# Minibinder mutations against a Clostridium iron-only hydrogenase system regulator

The target is the iron-only hydrogenase system regulator from Clostridium, or possibly one domain of it.

Target sequence: MQTTIMAISIDSRNIHAPEVQTILTKYGCIIKTRLGLHEVQTETCSQVGLILLHICSDSSEIESLEKELTEVKGVNVKHMIL

Starting binder sequence: SKEFLEKILIILAAIVLAAMLAFGIDNEEIEEFFKKELKKLLKKIEKIKEKRGGDYLTDEDWEEINKELNKIIEEGKKKAN

Folding the sequences together gives this model.
């Protein structure tokens, strides 16, 4: 089973975070762990700015997930196959 | 154990990926550089774990690992420029 780490950056001004969550739920069976990090400033509370995923799946599902995430405006994605 | 080392590799890879996103690194050669360096670091960690005789690392061991990881990230940033 291939182990992959995926990082998802969401622009703090981006209102499309719910679309990301919908996509992650769709791929929930291959996502072993998700960790959400966000920037917090005293003046404002930003949206989730960074999501880290531990994925155990083959390359085809990883590429499909990445493609769907990248199509969301203001979302950047990278992965590393370990 | 193998599971212990895999968890460490996952943590290190997550940190590197976060750095790549933060610094806008989107170069396949630099990604391969990071991947190779992480595997080298994991081998060092494996030797340290064997010296400890168990699935644990001391605070001092983690300080050394952090220093090595920061050097890897800085070198990757220089390659991106």
């Amino acid at each position: 089973m291939q182990t992959t780490i995926m990082a998802i950056s969401i622009d703090s001004r981006n209102i499309h975070a719910p679309e990301v969550q919908t996509i992650l739920t769709k791929y929930g069976c291959i996502i072993k762990t998700r960790l959400g990090l966000h920037e917090v400033q005293t003046e404002t509370c930003s949206q989730v700015g960074l999501i880290l995923l531990h994925i155990c799946s083959d390359s085809s599902e990883i590429e499909s997930l990445e493609k769907e995430l990248t199509e969301v405006k203001g979302v950047n994605v990278k992965h590393m196959i370990l | 154990s193998k599971e212990f080392l895999e968890k460490i590799l996952i943590i290190l890879a997550a940190i590197v990926l976060a750095a790549m996103l933060a610094f806008g690194i989107d170069n396949e050669e630099i990604e391969e550089f990071f991947k190779k360096e992480l595997k080298k670091l994991l081998k060092k960690i494996e030797k340290i774990k064997e010296k400890r005789g168990g699935d644990y690392l001391t605070d001092e061991d983690w300080e050394e690992i952090n220093k090595e990881l920061n050097k890897i990230i800085e070198e990757g940033k220089k390659k991106a420029n």

All structures here are computed, and every effect on binding is an estimate that no experiment has tested.

## Trial 1: L17S and F34I

Binder L17, on helix 1, lies against target I5, M6, A7, K78, H79 and M80, while F34, on helix 2, grazes target M80. Predicted affinity following L17S and F34I turns out lower. The binder cannot be placed reliably, and the starting design stays. A small polar serine probably leaves the leucine's site underfilled, though F34I may contribute.

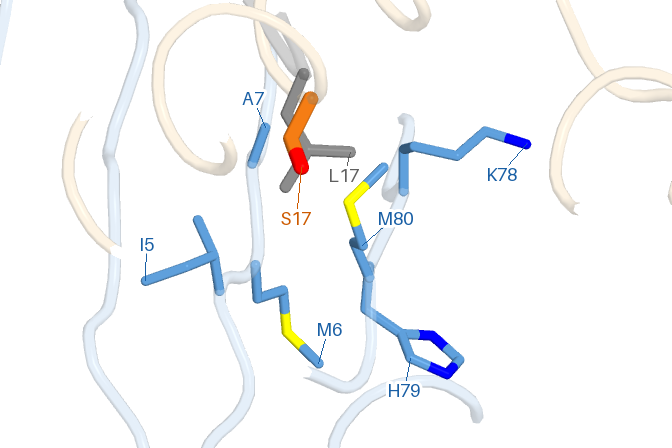
L17S beside target I5, M6, A7, K78, H79 and M80, with the old side chain gray, the new one orange and target residues blue. The close-ups each come from a single predicted structure, whose polar contacts are dashed; the description keeps to bonds found in a majority of the models.

## Trial 2: A13I

Binder A13, on helix 1, touches target I5 and L82. With A13I, the target is expected to find the binder a tighter partner. Isoleucine keeps both contacts and reaches target T3 and M80, apparently filling largely nonpolar space that alanine leaves open. Binder L9 takes over from I10 against target T3, and binder K35 and K39 meet target L82. A13I is carried forward.

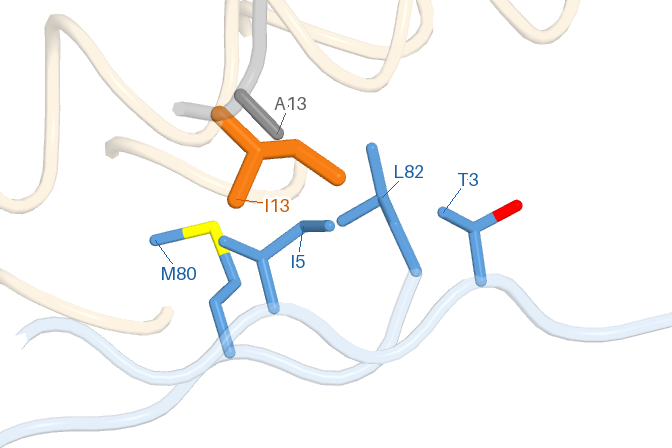
A13I with target T3, I5, M80 and L82.

## Trial 3: A14M

Binder A14, on helix 1, rests against target L52. The complex bearing A14M is likely looser than with the best design so far. Methionine adds target I5, but the binder loses its L9 contact with target T3, its K39 contact with target L82 and the I25 backbone hydrogen bond to target K78. The longer side chain may nudge the binder out of position. It is dropped.

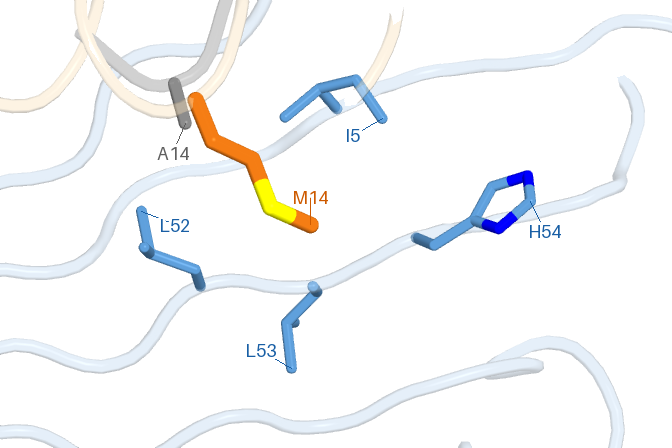
A14M among target I5, L52, L53 and H54.

## Trial 4: K2E and K39R

Binder K2, on helix 1, has no lasting contact, while K39, on helix 2, leans on target L82. Together, K2E and K39R boost predicted affinity. E2 stays free in this model, R39 only brushes target L82, and the hydrogen bond from the binder's I25 backbone to target K78 disappears. These contacts do not explain the gain. Both mutations are kept.

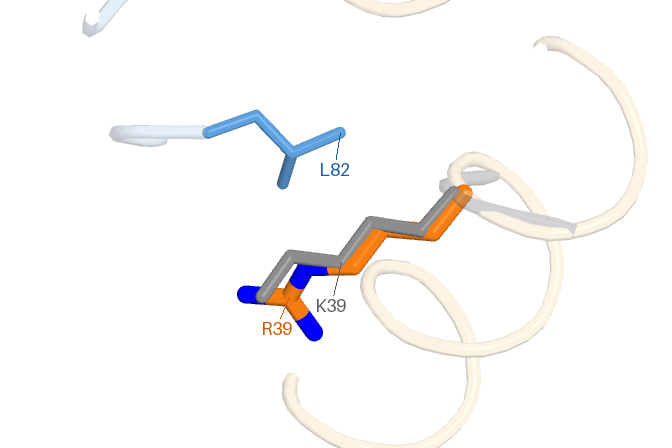
K39R next to target L82.

## Trial 5: L17M

Binder L17 spans two target strands, touching I5 to A7 and K78 to M80. My prediction is that L17M greatly weakens binding. No dependable arrangement emerges, and the mutation is dropped. Methionine is also hydrophobic and similar in size, so this site seems to need leucine's particular branched shape.

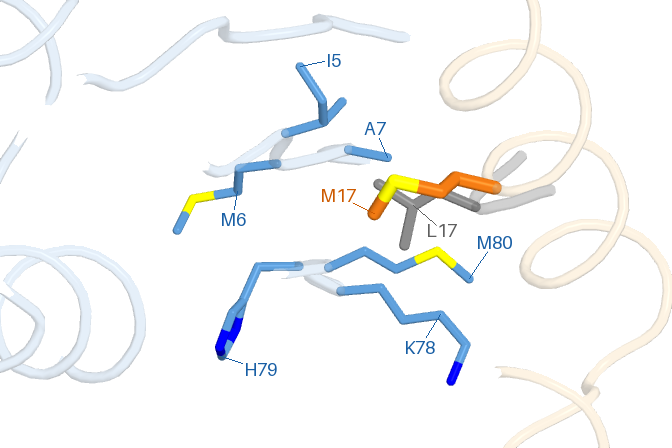
L17M with target I5 to A7 and K78 to M80.

## Trial 6: L9F and L21D

On helix 1, binder L9 touches target L82, and L21 covers target A7, S9, N76 and K78. Computed affinity following L9F and L21D turns out far lower. The binder's position becomes uncertain, and neither is kept. Burying a carboxylate where leucine sat could be costly, as could fitting in a ring at position 9; the trial cannot separate them.

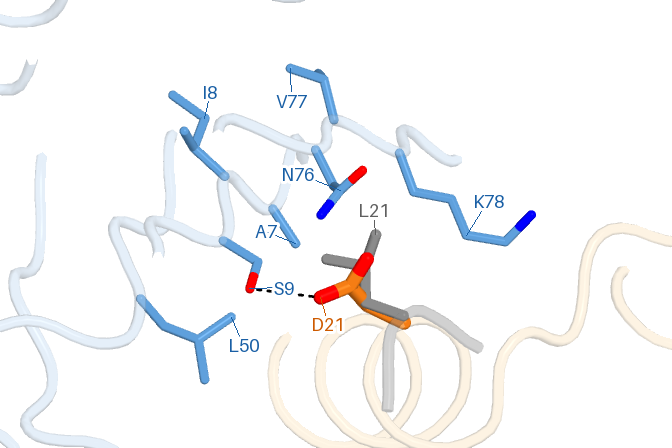
L21D near target A7, S9, N76 and K78.

## Trial 7: A14S

Binder A14 offers only a methyl group to target L52. With A14S, the target is predicted to find the binder a tighter partner. Serine keeps the same contact, which leaves the gain unexplained. Taken with A14M, this suggests that small size matters more here than hydrophobicity. A14S joins the best design so far.

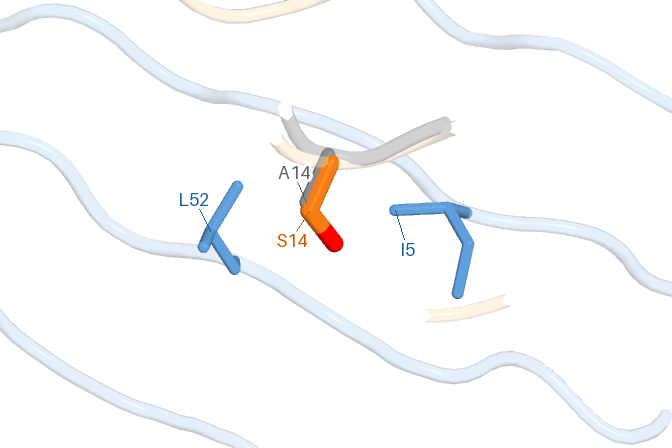
A14S beside target I5 and L52.

## Trial 8: K7R

Binder K7, on helix 1, makes no regular contact with the target. The complex bearing K7R is likely about as tight as with the best design so far. Arginine preserves the charge and also stays clear of the target, which probably explains the indifference. Lysine stays.

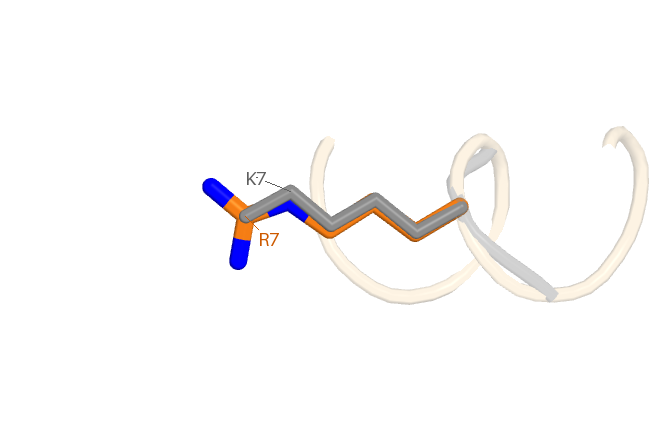
K7R, with no target residue close enough to draw.

## Trial 9: E2F and D26L

In the current model, binder E2 touches target M1, and binder D26, in a loop, forms a salt bridge with target K78. E2F and D26L severely compromise predicted affinity. The modelling settles on no clear placement, and both are discarded. Two acidic residues become hydrophobic at once, so the loss cannot be pinned on either position or on the missing salt bridge.

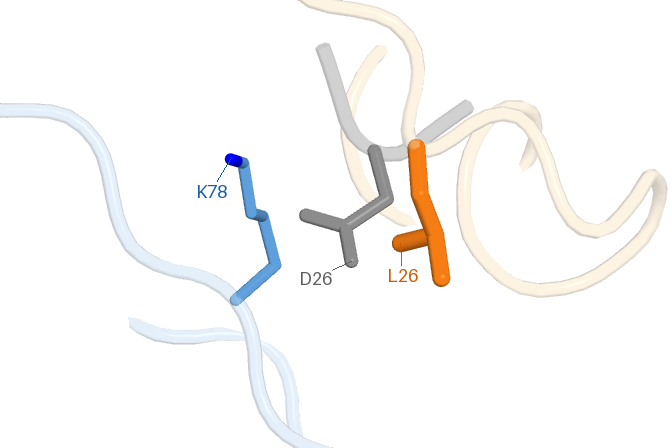
D26L next to target K78.

## Trial 10: V16M and L21F

On helix 1, binder V16 skims target M80, and L21 meets target A7, S9, N76 and K78. I expect V16M and L21F to weaken binding. M16 still only skims target M80. F21 adds target L50 and V77, but binder L17 loses target M6. The ring may gain its reach by disturbing L17, although V16M could share responsibility. Neither is kept.

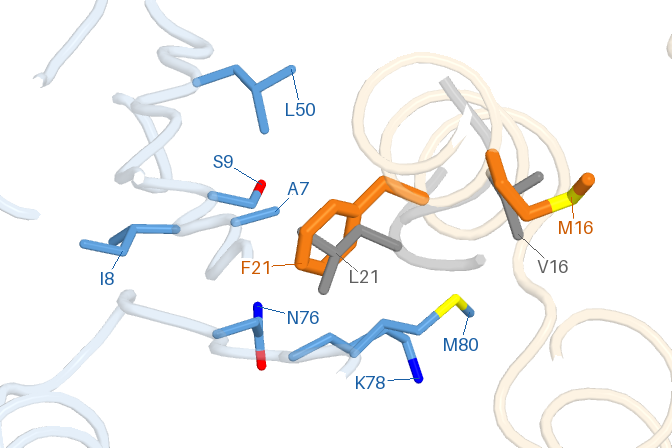
L21F and V16M with target A7, S9, L50, N76, K78 and M80.

## Trial 11: T58L

Binder T58 sits in a loop without lasting target contact. Predicted affinity following T58L turns out essentially unchanged. Leucine finds no partner either, so the added hydrophobic surface presumably goes unused. Threonine stays.

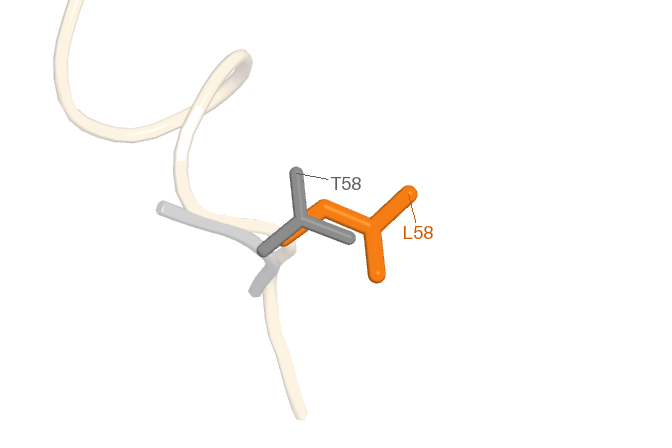
T58L, with no target residue within drawing range.

## Trial 12: L17S, A18I and L21I

Binder L17 and L21 cover neighboring parts of the target's strands, both touching target K78, and A18 between them grazes target L50. With L17S, A18I and L21I, the target is expected to find the binder a far looser partner. No trustworthy complex results, and all three are dropped. Losing L17 is a plausible cause, given L17M, but the two isoleucines could also disrupt the fit.

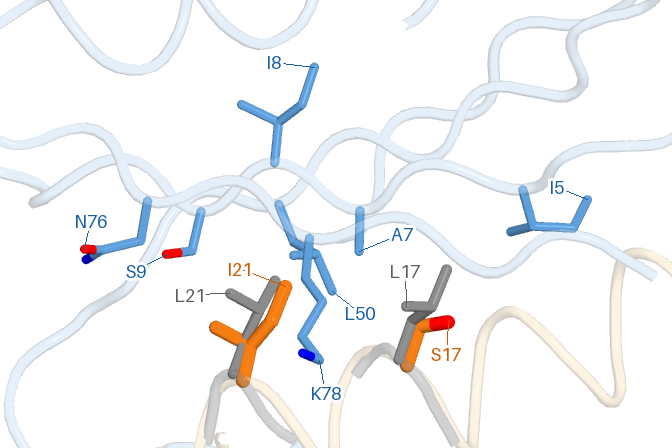
L17S and L21I near target I5, A7, S9, N76 and K78.

## Trial 13: K78R

The binder's own K78, on helix 3, has no consistent target contact. The complex bearing K78R is likely no different in strength from that with the best design so far. Arginine also stays away from the target, and although binder R39 loses its contact with target L82, that seems to cost little. The mutation is not kept.

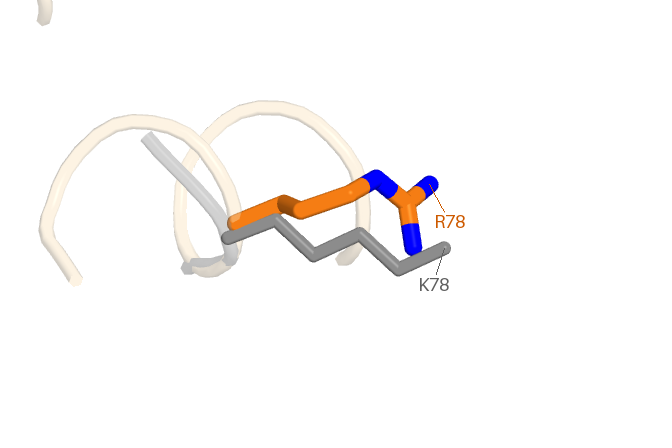
Binder K78R, with no target residue near enough to show.

## Trial 14: A18Q

Binder A18, on helix 1, just reaches target L50. The A18Q mutation leaves predicted affinity about the same. Glutamine makes fuller contact with target L50, so there appears to be room, but a polar amide may gain little from a leucine neighbor. Alanine stays.

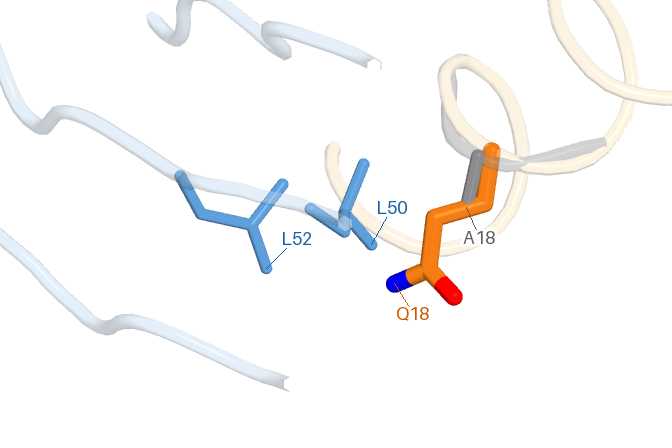
A18Q beside target L50 and L52.

## Trial 15: D26M

Binder D26 pairs its negative charge with target K78. My prediction is that D26M leaves binding roughly unchanged. Methionine lies against that lysine, while binder L21 trades target K78 for I8. Nonpolar contact apparently can stand in for this salt bridge, so its loss alone probably does not explain trial 9. D26 is retained.

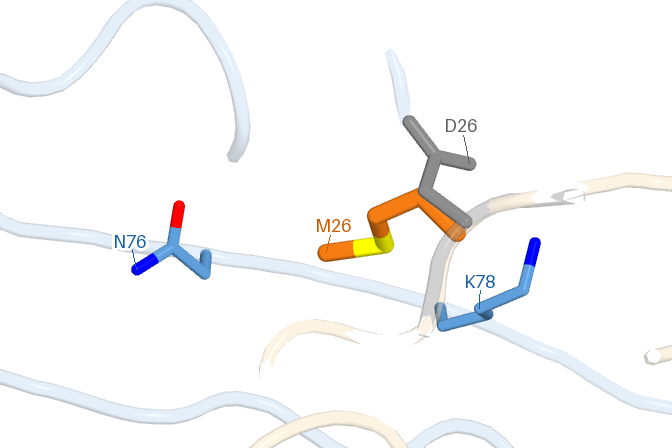
D26M with target N76 and K78.

## Trial 16: I10Y, L17V and L21W

Binder I10 touches target I5 and H54, while L17 and L21 continue along helix 1, both meeting target A7 and K78. Modelled affinity following I10Y, L17V and L21W turns out far lower. The binder has no reliable placement, and the set is discarded. Shortening position 17 between two new aromatic rings plausibly spoils the match to the strands, though no mutation is isolated.

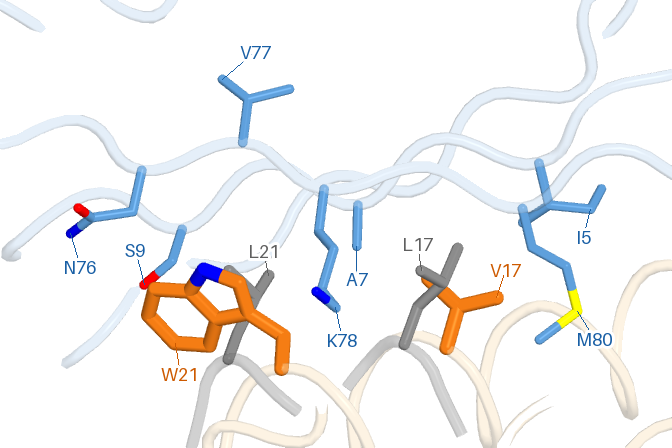
L21W and L17V near target I5, A7, S9, N76, K78 and M80.

## Trial 17: E2N, I15K and I30V

Binder E2 touches target M1, whereas I15, on helix 1, and I30, on helix 2, lack steady contacts. With E2N, I15K and I30V, the target is predicted to find the binder a tighter partner. N2 only brushes target M1, and K15 and V30 remain off the interface. A new hydrogen bond from binder E6 to target T3 may help, but no single mutation can take credit. All three are carried forward.

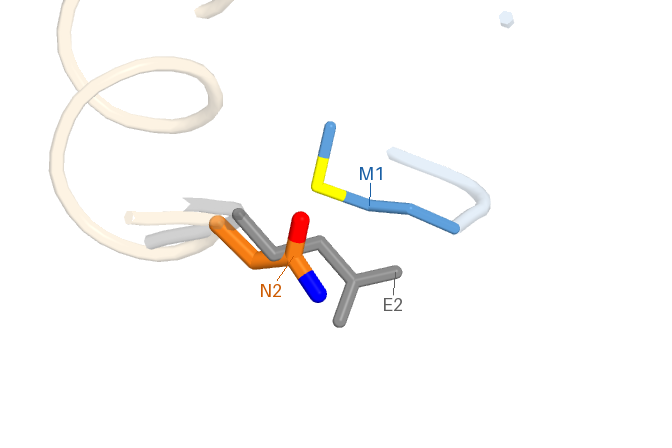
E2N next to target M1.

## Trial 18: L17F and F34L

Binder L17 sits across target I5 to A7 and K78 to M80, and binder F34 lightly touches target M80. Swapping them through L17F and F34L is likely to give a far looser complex than with the best design so far. The placement is again uncertain, and both are dropped. A rigid ring may fit poorly in leucine's site, though F34L could also matter.

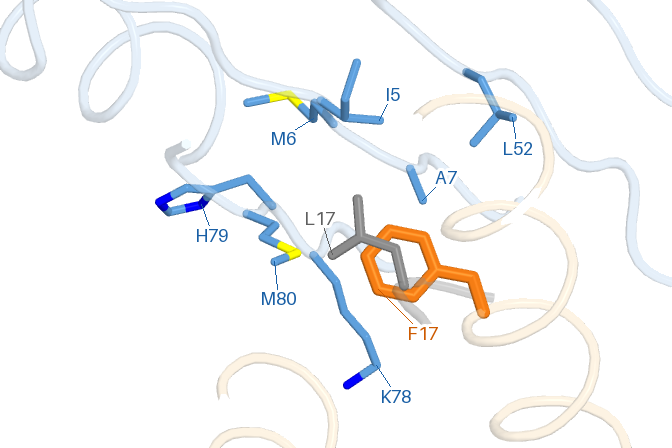
L17F among target I5, A7, L52, K78 and M80.

## The final design

The best design overall comes from trial 17 and differs from the start by K2N, A13I, A14S, I15K, I30V and K39R. It is predicted to bind far better than the starting design, with a confidently modelled interface.

Final binder sequence: SNEFLEKILIILISKVLAAMLAFGIDNEEVEEFFKKELRKLLKKIEKIKEKRGGDYLTDEDWEEINKELNKIIEEGKKKAN

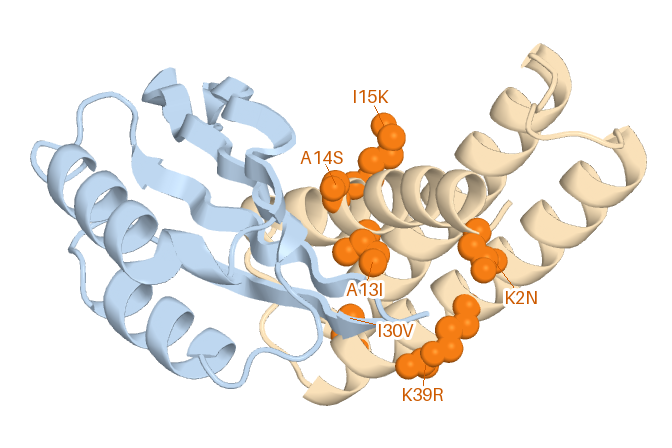
The whole final complex, with the target pale blue, the binder pale orange and side chains that differ from the start as orange spheres.

## What this target wants

The predictions favor a helix laying aliphatic side chains across the target's strands. Binder L17 is central, covering target I5 to A7 and K78 to M80. Every design replacing it fares worse, although only methionine is tested alone. Isoleucine is favored over alanine at position 13, against target T3, I5 and M80. Position 14, facing target L52, favors a small residue, with serine ahead of alanine and methionine behind.

Binder L9, I10 and L21 extend this surface and look best left as they are, though their replacements all come with other mutations. Around them, binder E6 hydrogen-bonds to target T3, and K35, L38 and R39 meet target L82. Binder M20 lies against target K78, which forms salt bridges with binder D26 and E31; methionine serves about as well at position 26.

The predictions argue against altering L17, putting a long side chain at position 14 or assuming that more contacts mean tighter binding. Single changes at binder positions 7, 58 and 78, away from the interface, make little predicted difference.